# Side-chain requirements at a nanobody interface with a bacterial toxin

The starting design is a 122-residue nanobody (VHH) that sets all three CDR loops against a bacterial toxin, whose sequence here may represent a single domain.

Target: MIIWDREKNEWLKKERNISFEDIELAILEDRVIDILEHPNREKYLNQKLLIVEIENYAYVAPYVEDEEGNIFLKTIFPSRKYTKKYLRGGKNDK

Starting nanobody: EVQLVESGGGLVQPGGSLRLSCAASGFDDIVLRIAWYRQAPGKGRELVAGIPLGVLILYADSVKGRFTISRDNAKNTLYLQMNSLRPEDTAVYYCAARVLNRGAGGRVVDYWGQGTLVTVSS

Co-folded model of the target and the binder:
Amino acid sequence: MIIWDREKNEWLKKERNISFEDIELAILEDRVIDILEHPNREKYLNQKLLIVEIENYAYVAPYVEDEEGNIFLKTIFPSRKYTKKYLRGGKNDK
Amino acid sequence: EVQLVESGGGLVQPGGSLRLSCAASGFDDIVLRIAWYRQAPGKGRELVAGIPLGVLILYADSVKGRFTISRDNAKNTLYLQMNSLRPEDTAVYYCAARVLNRGAGGRVVDYWGQGTLVTVSS
Repeated sequence: MIIWDREKNEWLKKERNISFEDIELAILEDRVIDILEHPNREKYLNQKLLIVEIENYAYVAPYVEDEEGNIFLKTIFPSRKYTKKYLRGGKNDK
Repeated sequence: EVQLVESGGGLVQPGGSLRLSCAASGFDDIVLRIAWYRQAPGKGRELVAGIPLGVLILYADSVKGRFTISRDNAKNTLYLQMNSLRPEDTAVYYCAARVLNRGAGGRVVDYWGQGTLVTVSS
């Protein structure tokens, strides 16, 4: 199952106008763009980045998997970098 | 290479049951979704049931309560139990996987099986 910290979710709703439920819906609606290893492997070992499309913009949800196979979402942030890479045609279209 | 092979299709009377199987192999990458789709004559292909990220389950409204998707991870096999079949369920049923391919260039790739025909008719 997909799980998260309730207090973090309330913070995201208030501060970023986004929620973990929005991420879950994006997964259900087949809007996952990519899954990456966390770039800082030394500090965030076993953490992956779930990249989803919401309203034609890319959002990143870092997550870990627990021993039972649950996906624990840590936070959500919008990404200009991944929006350009995946959703604006990319520099390599030519 | 990912391979998906469906089986279990056939002719069945209304109200009957069938169980479809999909033998899957060659997954070296992350599977975003493994699912059953169907295509009726003259219609587009539609999602029937799926298991996004291996942790969620979804069904098309038209099959909820009648169909059950399940997975045997030890055998890499996806199942669709179809109960209370109706003539409207007549279609070619496809097993499909959406996979993150970390190879050159491509990131998301869809793989499809060859399909198995289900006919619900008197």

Numbering is sequential along each chain and follows no antibody scheme. In CDR2, Leu53, Val55, Leu56 and Leu58 cover a largely hydrophobic patch formed by target Met1, Ile2, Glu24, Ile27, Leu28 and Ile71. Binder Arg33 (CDR1) and Arg98 (CDR3) converge on Asp30 in a target loop, while binder Ile30, Leu32 and Leu100 lie along the target stretch from Val32 to Ile35, which is mostly strand.

All structures and binding outcomes here are computational predictions, not measurements. Each variant carries mutations in the binder and is compared with its parent, the best design up to that point.

## p.Gly106Ser

Gly106 in CDR3 has no stable contact with the target. With serine in its place, the variant scores above the starting design and becomes the parent. Ser106 hydrogen-bonds to target Asp34, which probably explains the gain. Binder Arg33 loses its packing against target Asp30, although the two are joined by a salt bridge.

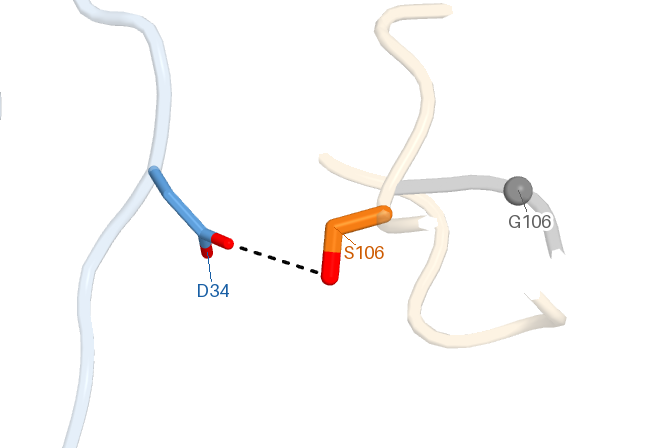
The p.Gly106Ser site with target Asp34, showing the old residue in gray, the new in orange and the target in blue. Dashes in these pictures mark polar contacts in a single prediction; the text goes by what most predictions agree on, which may be fewer bonds.

## p.Arg98His

Arg98 rests against target Asp30 and forms a salt bridge with it. Computed binding goes down with histidine, and the parent stays. His98 only grazes the aspartate, and binder Arg33 trades its own salt bridge for packing, while binder Leu32 gains contact with target Ile35. The shorter, mostly neutral histidine seems a poor partner for this acidic site.

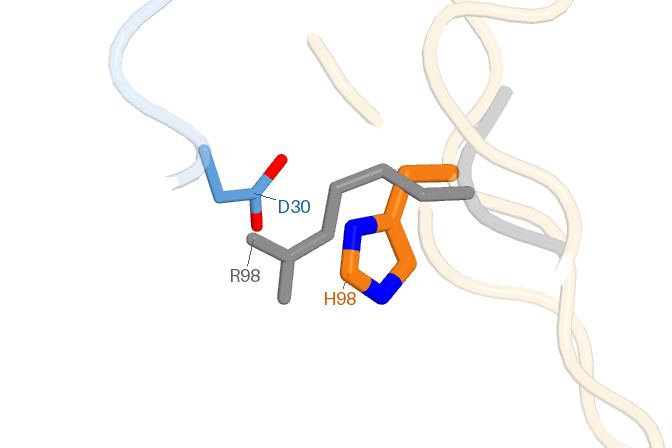
The p.Arg98His mutation beside target Asp30.

## p.Arg33Leu

Arg33 hydrogen-bonds to the backbone of target Leu28 as well as pairing with target Asp30. The leucine variant scores far below the parent and is dropped. It cannot be placed reliably on the target, plausibly because a hydrocarbon side chain supplies neither polar interaction.

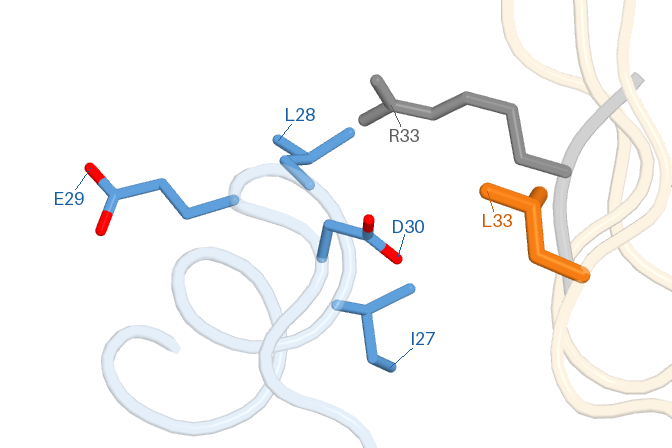
The p.Arg33Leu mutation with target Ile27, Leu28, Glu29 and Asp30.

## p.Pro52Thr

Pro52 in CDR2 makes only glancing contact with Ile27 and Leu28 on the target helix. Threonine scores below the parent and is not kept. Thr52 does settle against target Ile27, so the contacts do not explain the loss.

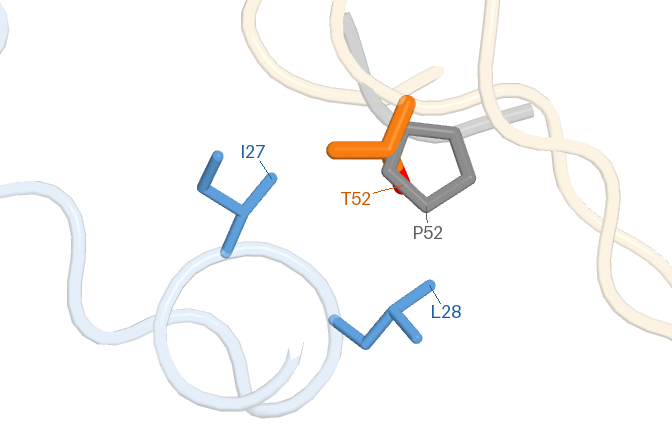
The p.Pro52Thr mutation beside target Ile27 and Leu28.

## p.Arg33Met/p.Arg102Met

Arg33 engages target Leu28 and Asp30, while Arg102 in CDR3 forms a salt bridge with target Asp34 and a hydrogen bond to the backbone of target Ile35. When both become methionine, computed binding goes down sharply, and the pair is discarded. No dependable binding mode emerges. Removing positive charge opposite both aspartates is a likely cause, though the two effects cannot be separated.

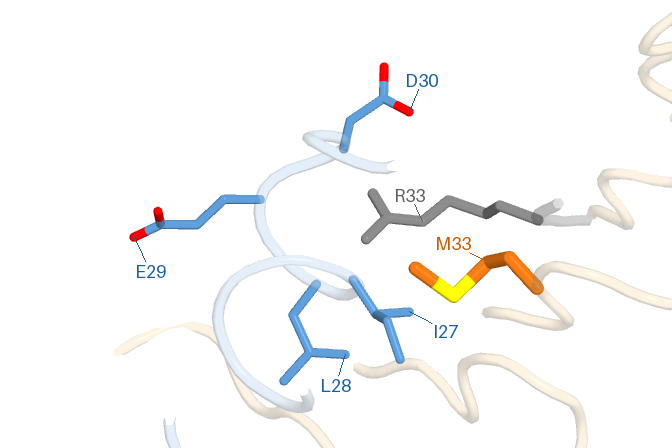
The p.Arg33Met mutation with target Ile27, Leu28, Glu29 and Asp30.

## p.Leu53Val/p.Ser106Ile

Leu53 lies against target Ile27 and Ile71, and Ser106 hydrogen-bonds to target Asp34. The double variant scores far below the parent, which is retained. Its placement is uncertain. Valine may fall short of the hydrophobic patch, and isoleucine has no hydroxyl to offer the aspartate, so either or both could be responsible.

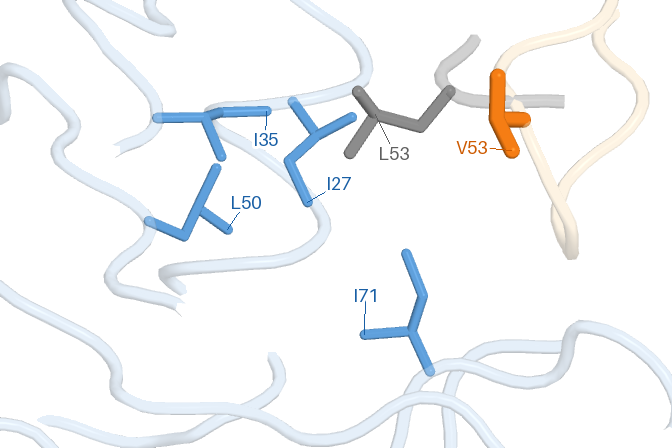
The p.Leu53Val mutation, laid onto the parent's pose, with target Ile27, Ile35, Leu50 and Ile71.

## p.Arg33Ser

A small polar residue replaces the arginine that reaches target Asp30 and the backbone of target Leu28. Computed binding goes down steeply, and arginine stays. The prediction settles on no clear arrangement, suggesting that polarity cannot substitute for arginine's length and charge.

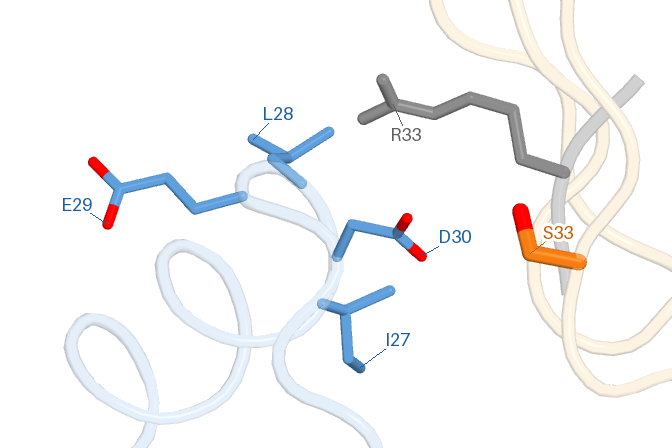
The p.Arg33Ser mutation with target Ile27, Leu28, Glu29 and Asp30.

## p.Arg33Ile

The same arginine, partner to target Leu28 and Asp30, becomes a β-branched isoleucine. This variant scores far below the parent and is set aside. It too lacks a reliable orientation. Since replacements of such different shapes fare alike, loss of arginine's charged group is the simplest explanation.

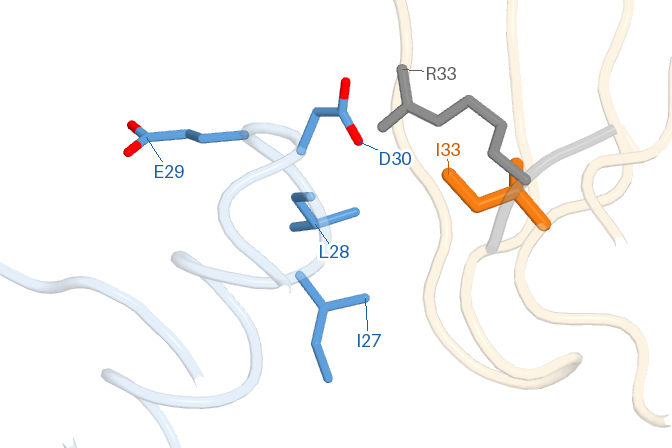
The p.Arg33Ile mutation with target Ile27, Leu28, Glu29 and Asp30.

## p.Leu56Met/p.Ser106Lys

Leu56 nestles among target Ile2, Glu24, Ile27 and Leu28, while Ser106 bonds to target Asp34. Together the mutations score below the parent, and neither is carried forward. Met56 keeps the hydrophobic neighbors but loses target Glu24, and Lys106 finds no lasting partner despite its positive charge. Either lost contact could account for the decline.

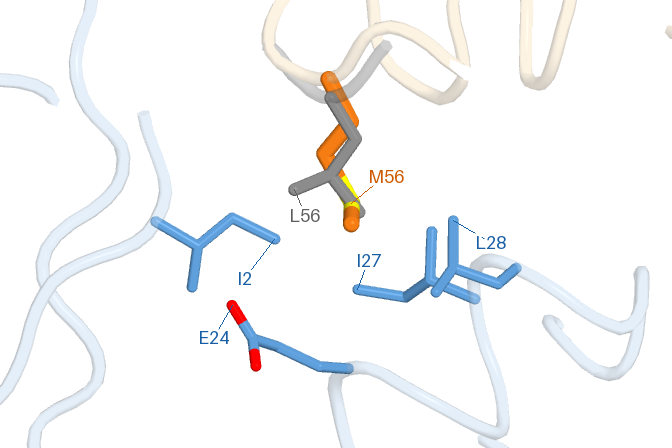
The p.Leu56Met mutation with target Ile2, Glu24, Ile27 and Leu28.

## p.Arg98Asn/p.Leu100Met

In CDR3, Arg98 pairs with target Asp30 and Leu100 leans on target Asp34 and Ile35. Changing both sends computed binding far down, so the parent stands. The modelled complex is too uncertain to assign contacts. Loss of the charge facing Asp30 may contribute, but this variant does not isolate it.

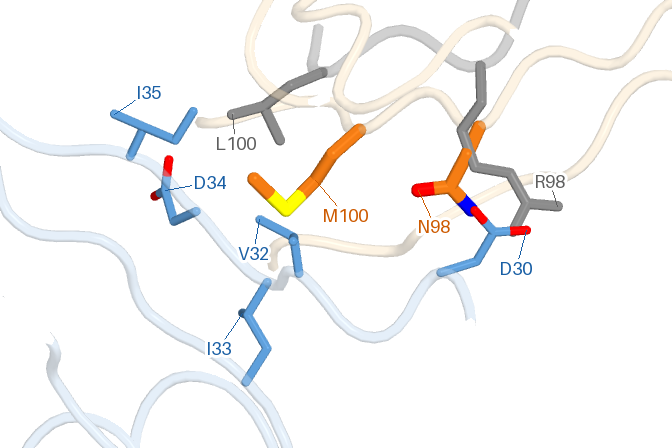
The p.Arg98Asn/p.Leu100Met mutations with target Asp30, Val32, Ile33, Asp34 and Ile35.

## p.Leu56Val

Here Leu56 alone is shortened, where it meets target Ile2 and the helix residues Glu24, Ile27 and Leu28. The variant scores far below the parent and is rejected. No well-defined complex is predicted. Valine branches close to the backbone and probably lacks the reach to fill this part of the patch.

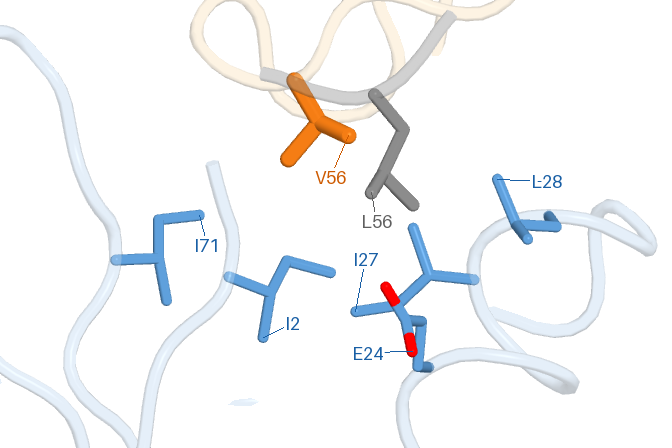
The p.Leu56Val mutation with target Ile2, Glu24, Ile27, Leu28 and Ile71.

## p.Leu100Met

Leu100, which covers Asp34 and Ile35 on the target strand, now changes by itself. Computed binding goes down, and leucine is retained. Met100 holds target Asp34 but loses Ile35, suggesting that branched leucine fits the strand better. Added packing of binder Leu32 with target Ile35, and of binder Arg33 with target Asp30, does not compensate.

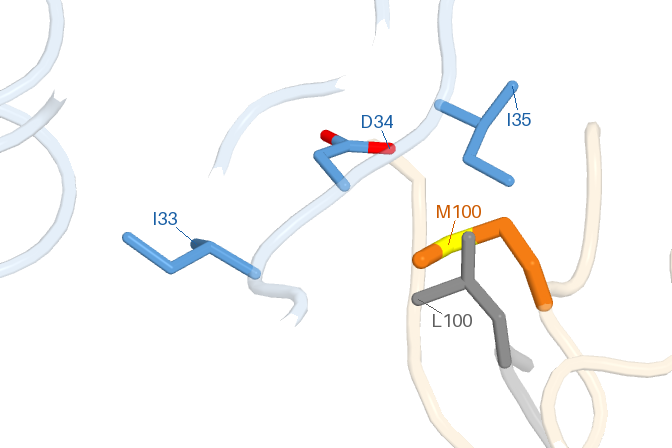
The p.Leu100Met mutation with target Ile33, Asp34 and Ile35.

## p.Pro52Leu/p.Arg98Gln

Pro52 brushes target Ile27 and Leu28, and Arg98 forms its salt bridge with target Asp30. The combination scores far below the parent and goes no further. Its position on the target is unresolved. Neutral glutamine cannot preserve the salt bridge, which fits the other losses at position 98, although Leu52 may also contribute.

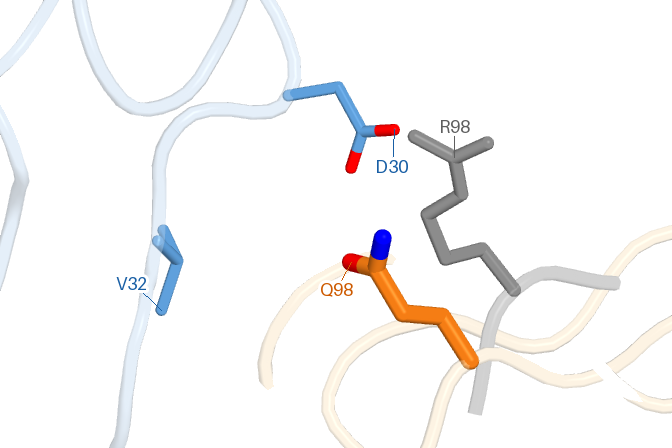
The p.Arg98Gln mutation beside target Asp30 and Val32.

## p.Leu58Lys/p.Arg102Lys

Leu58 touches target Leu28, while Arg102 engages target Asp34 and the backbone of target Ile35. With lysine at both positions, computed binding goes up, and this variant becomes the parent. Lys58 hydrogen-bonds to the backbone of target Leu28, a bond that binder Arg33 gives up, and Lys102 preserves both interactions of the arginine it replaces. The new bond near the end of the target helix may help, but neither mutation can be credited alone.

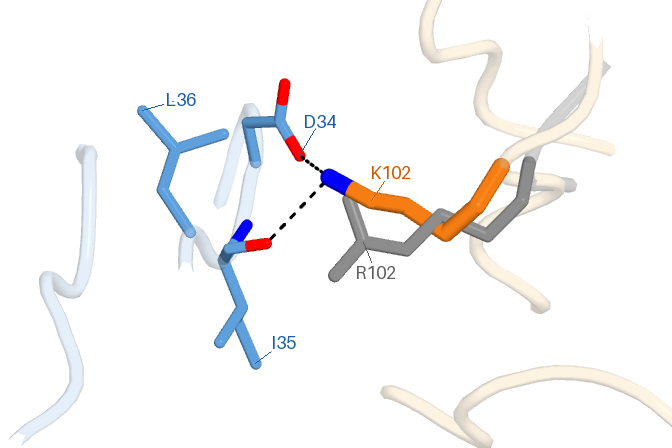
The p.Arg102Lys mutation with target Asp34, Ile35 and Leu36.

## p.Pro52Tyr

In the new parent, Pro52 sits against target Ile27 and Leu28. The tyrosine variant scores far above that parent and replaces it. Tyr52 meets the same residues, and binder Arg33 regains packing against target Asp30. The aromatic ring may cover the hydrophobic helix surface more fully than proline or threonine can. Threonine and leucine were tried in an earlier parent, however, so the comparison with them is indirect.

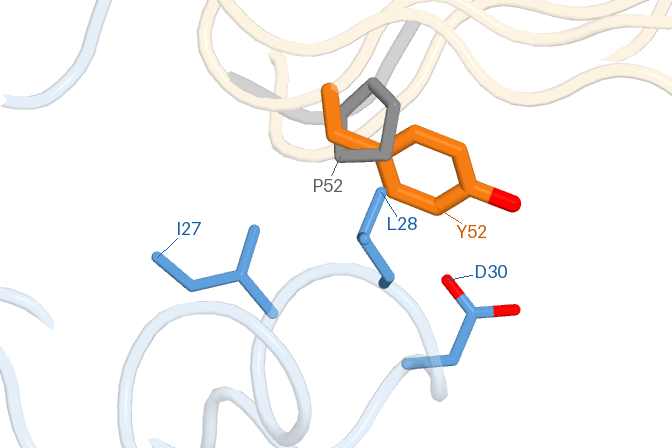
The p.Pro52Tyr mutation with target Ile27, Leu28 and Asp30.

## p.Val108Ala

Val108 in CDR3 only skims target Val32 and Ile33. Alanine leaves computed binding essentially unchanged, and the parent is kept. Ala108 makes no persistent target contact, which suggests that the valine contributes little to the interface.

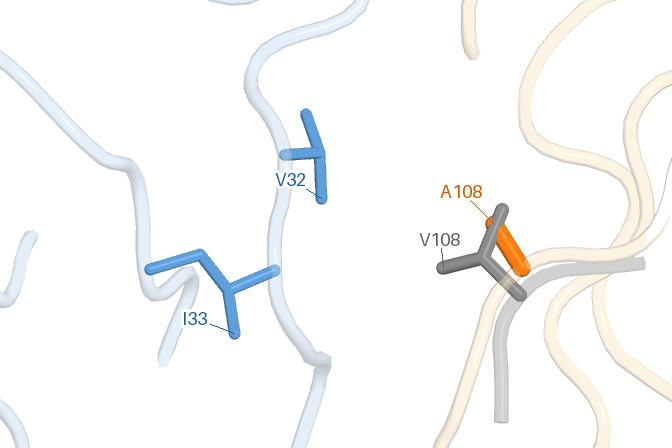
The p.Val108Ala mutation beside target Val32 and Ile33.

## p.Leu32Trp

Binder Leu32 in CDR1 rests on target Val32. With tryptophan, the variant scores far below the parent and is not adopted. Trp32 spreads across target Val32, Ile33, Asp34 and Ile35, but binder Leu100 loses target Ile35 and binder Lys102 loses its salt bridge to target Asp34. The bulky ring appears to gain its contacts by displacing more valuable ones from CDR3.

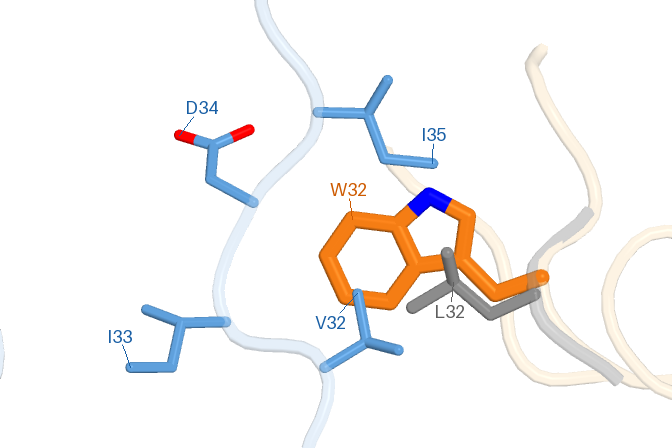
The p.Leu32Trp mutation with target Val32, Ile33, Asp34 and Ile35.

## p.Pro52Tyr/p.Leu58Lys/p.Arg102Lys/p.Gly106Ser

The best design overall carries these four mutations. It scores far above the starting nanobody, and its interface is predicted with confidence.

Final nanobody: EVQLVESGGGLVQPGGSLRLSCAASGFDDIVLRIAWYRQAPGKGRELVAGIYLGVLIKYADSVKGRFTISRDNAKNTLYLQMNSLRPEDTAVYYCAARVLNKGAGSRVVDYWGQGTLVTVSS

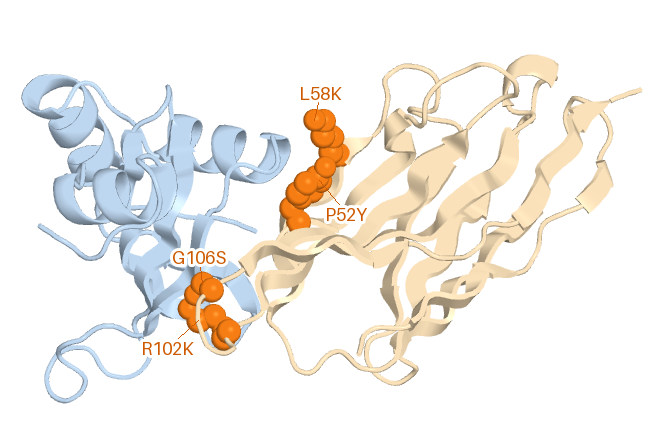
The final complex, with the target in pale blue, the binder in pale orange and side chains that differ from the start as orange spheres.

The predictions favor a binder that combines hydrophobic cover with partners for two target aspartates. Over the patch around target Ile27, Leu28 and Ile71, they favor aromatic Tyr52 beside aliphatic Leu53, Val55 and Leu56, with Lys58 reaching the backbone of target Leu28. At target Asp30, they favor arginine at binder positions 33 and 98. In the final design Arg33 supplies the salt bridge, while Arg98 bonds to the aspartate's backbone. Along target Asp34 and Ile35, the preferred set is a branched Leu100, a long positive side chain at 102 and a small hydrogen-bond donor at 106. Binder position 108 tolerates alanine, and binder Ile30 and Val55 make contacts but remain untested.

The predictions argue against replacing Arg33 or Arg98 with a neutral residue, shortening Leu56, or placing threonine at 52 or methionine at 100. Added bulk is favored only where it fits: a ring at binder position 52 raises computed binding, whereas tryptophan at 32 touches more of the target yet lowers it.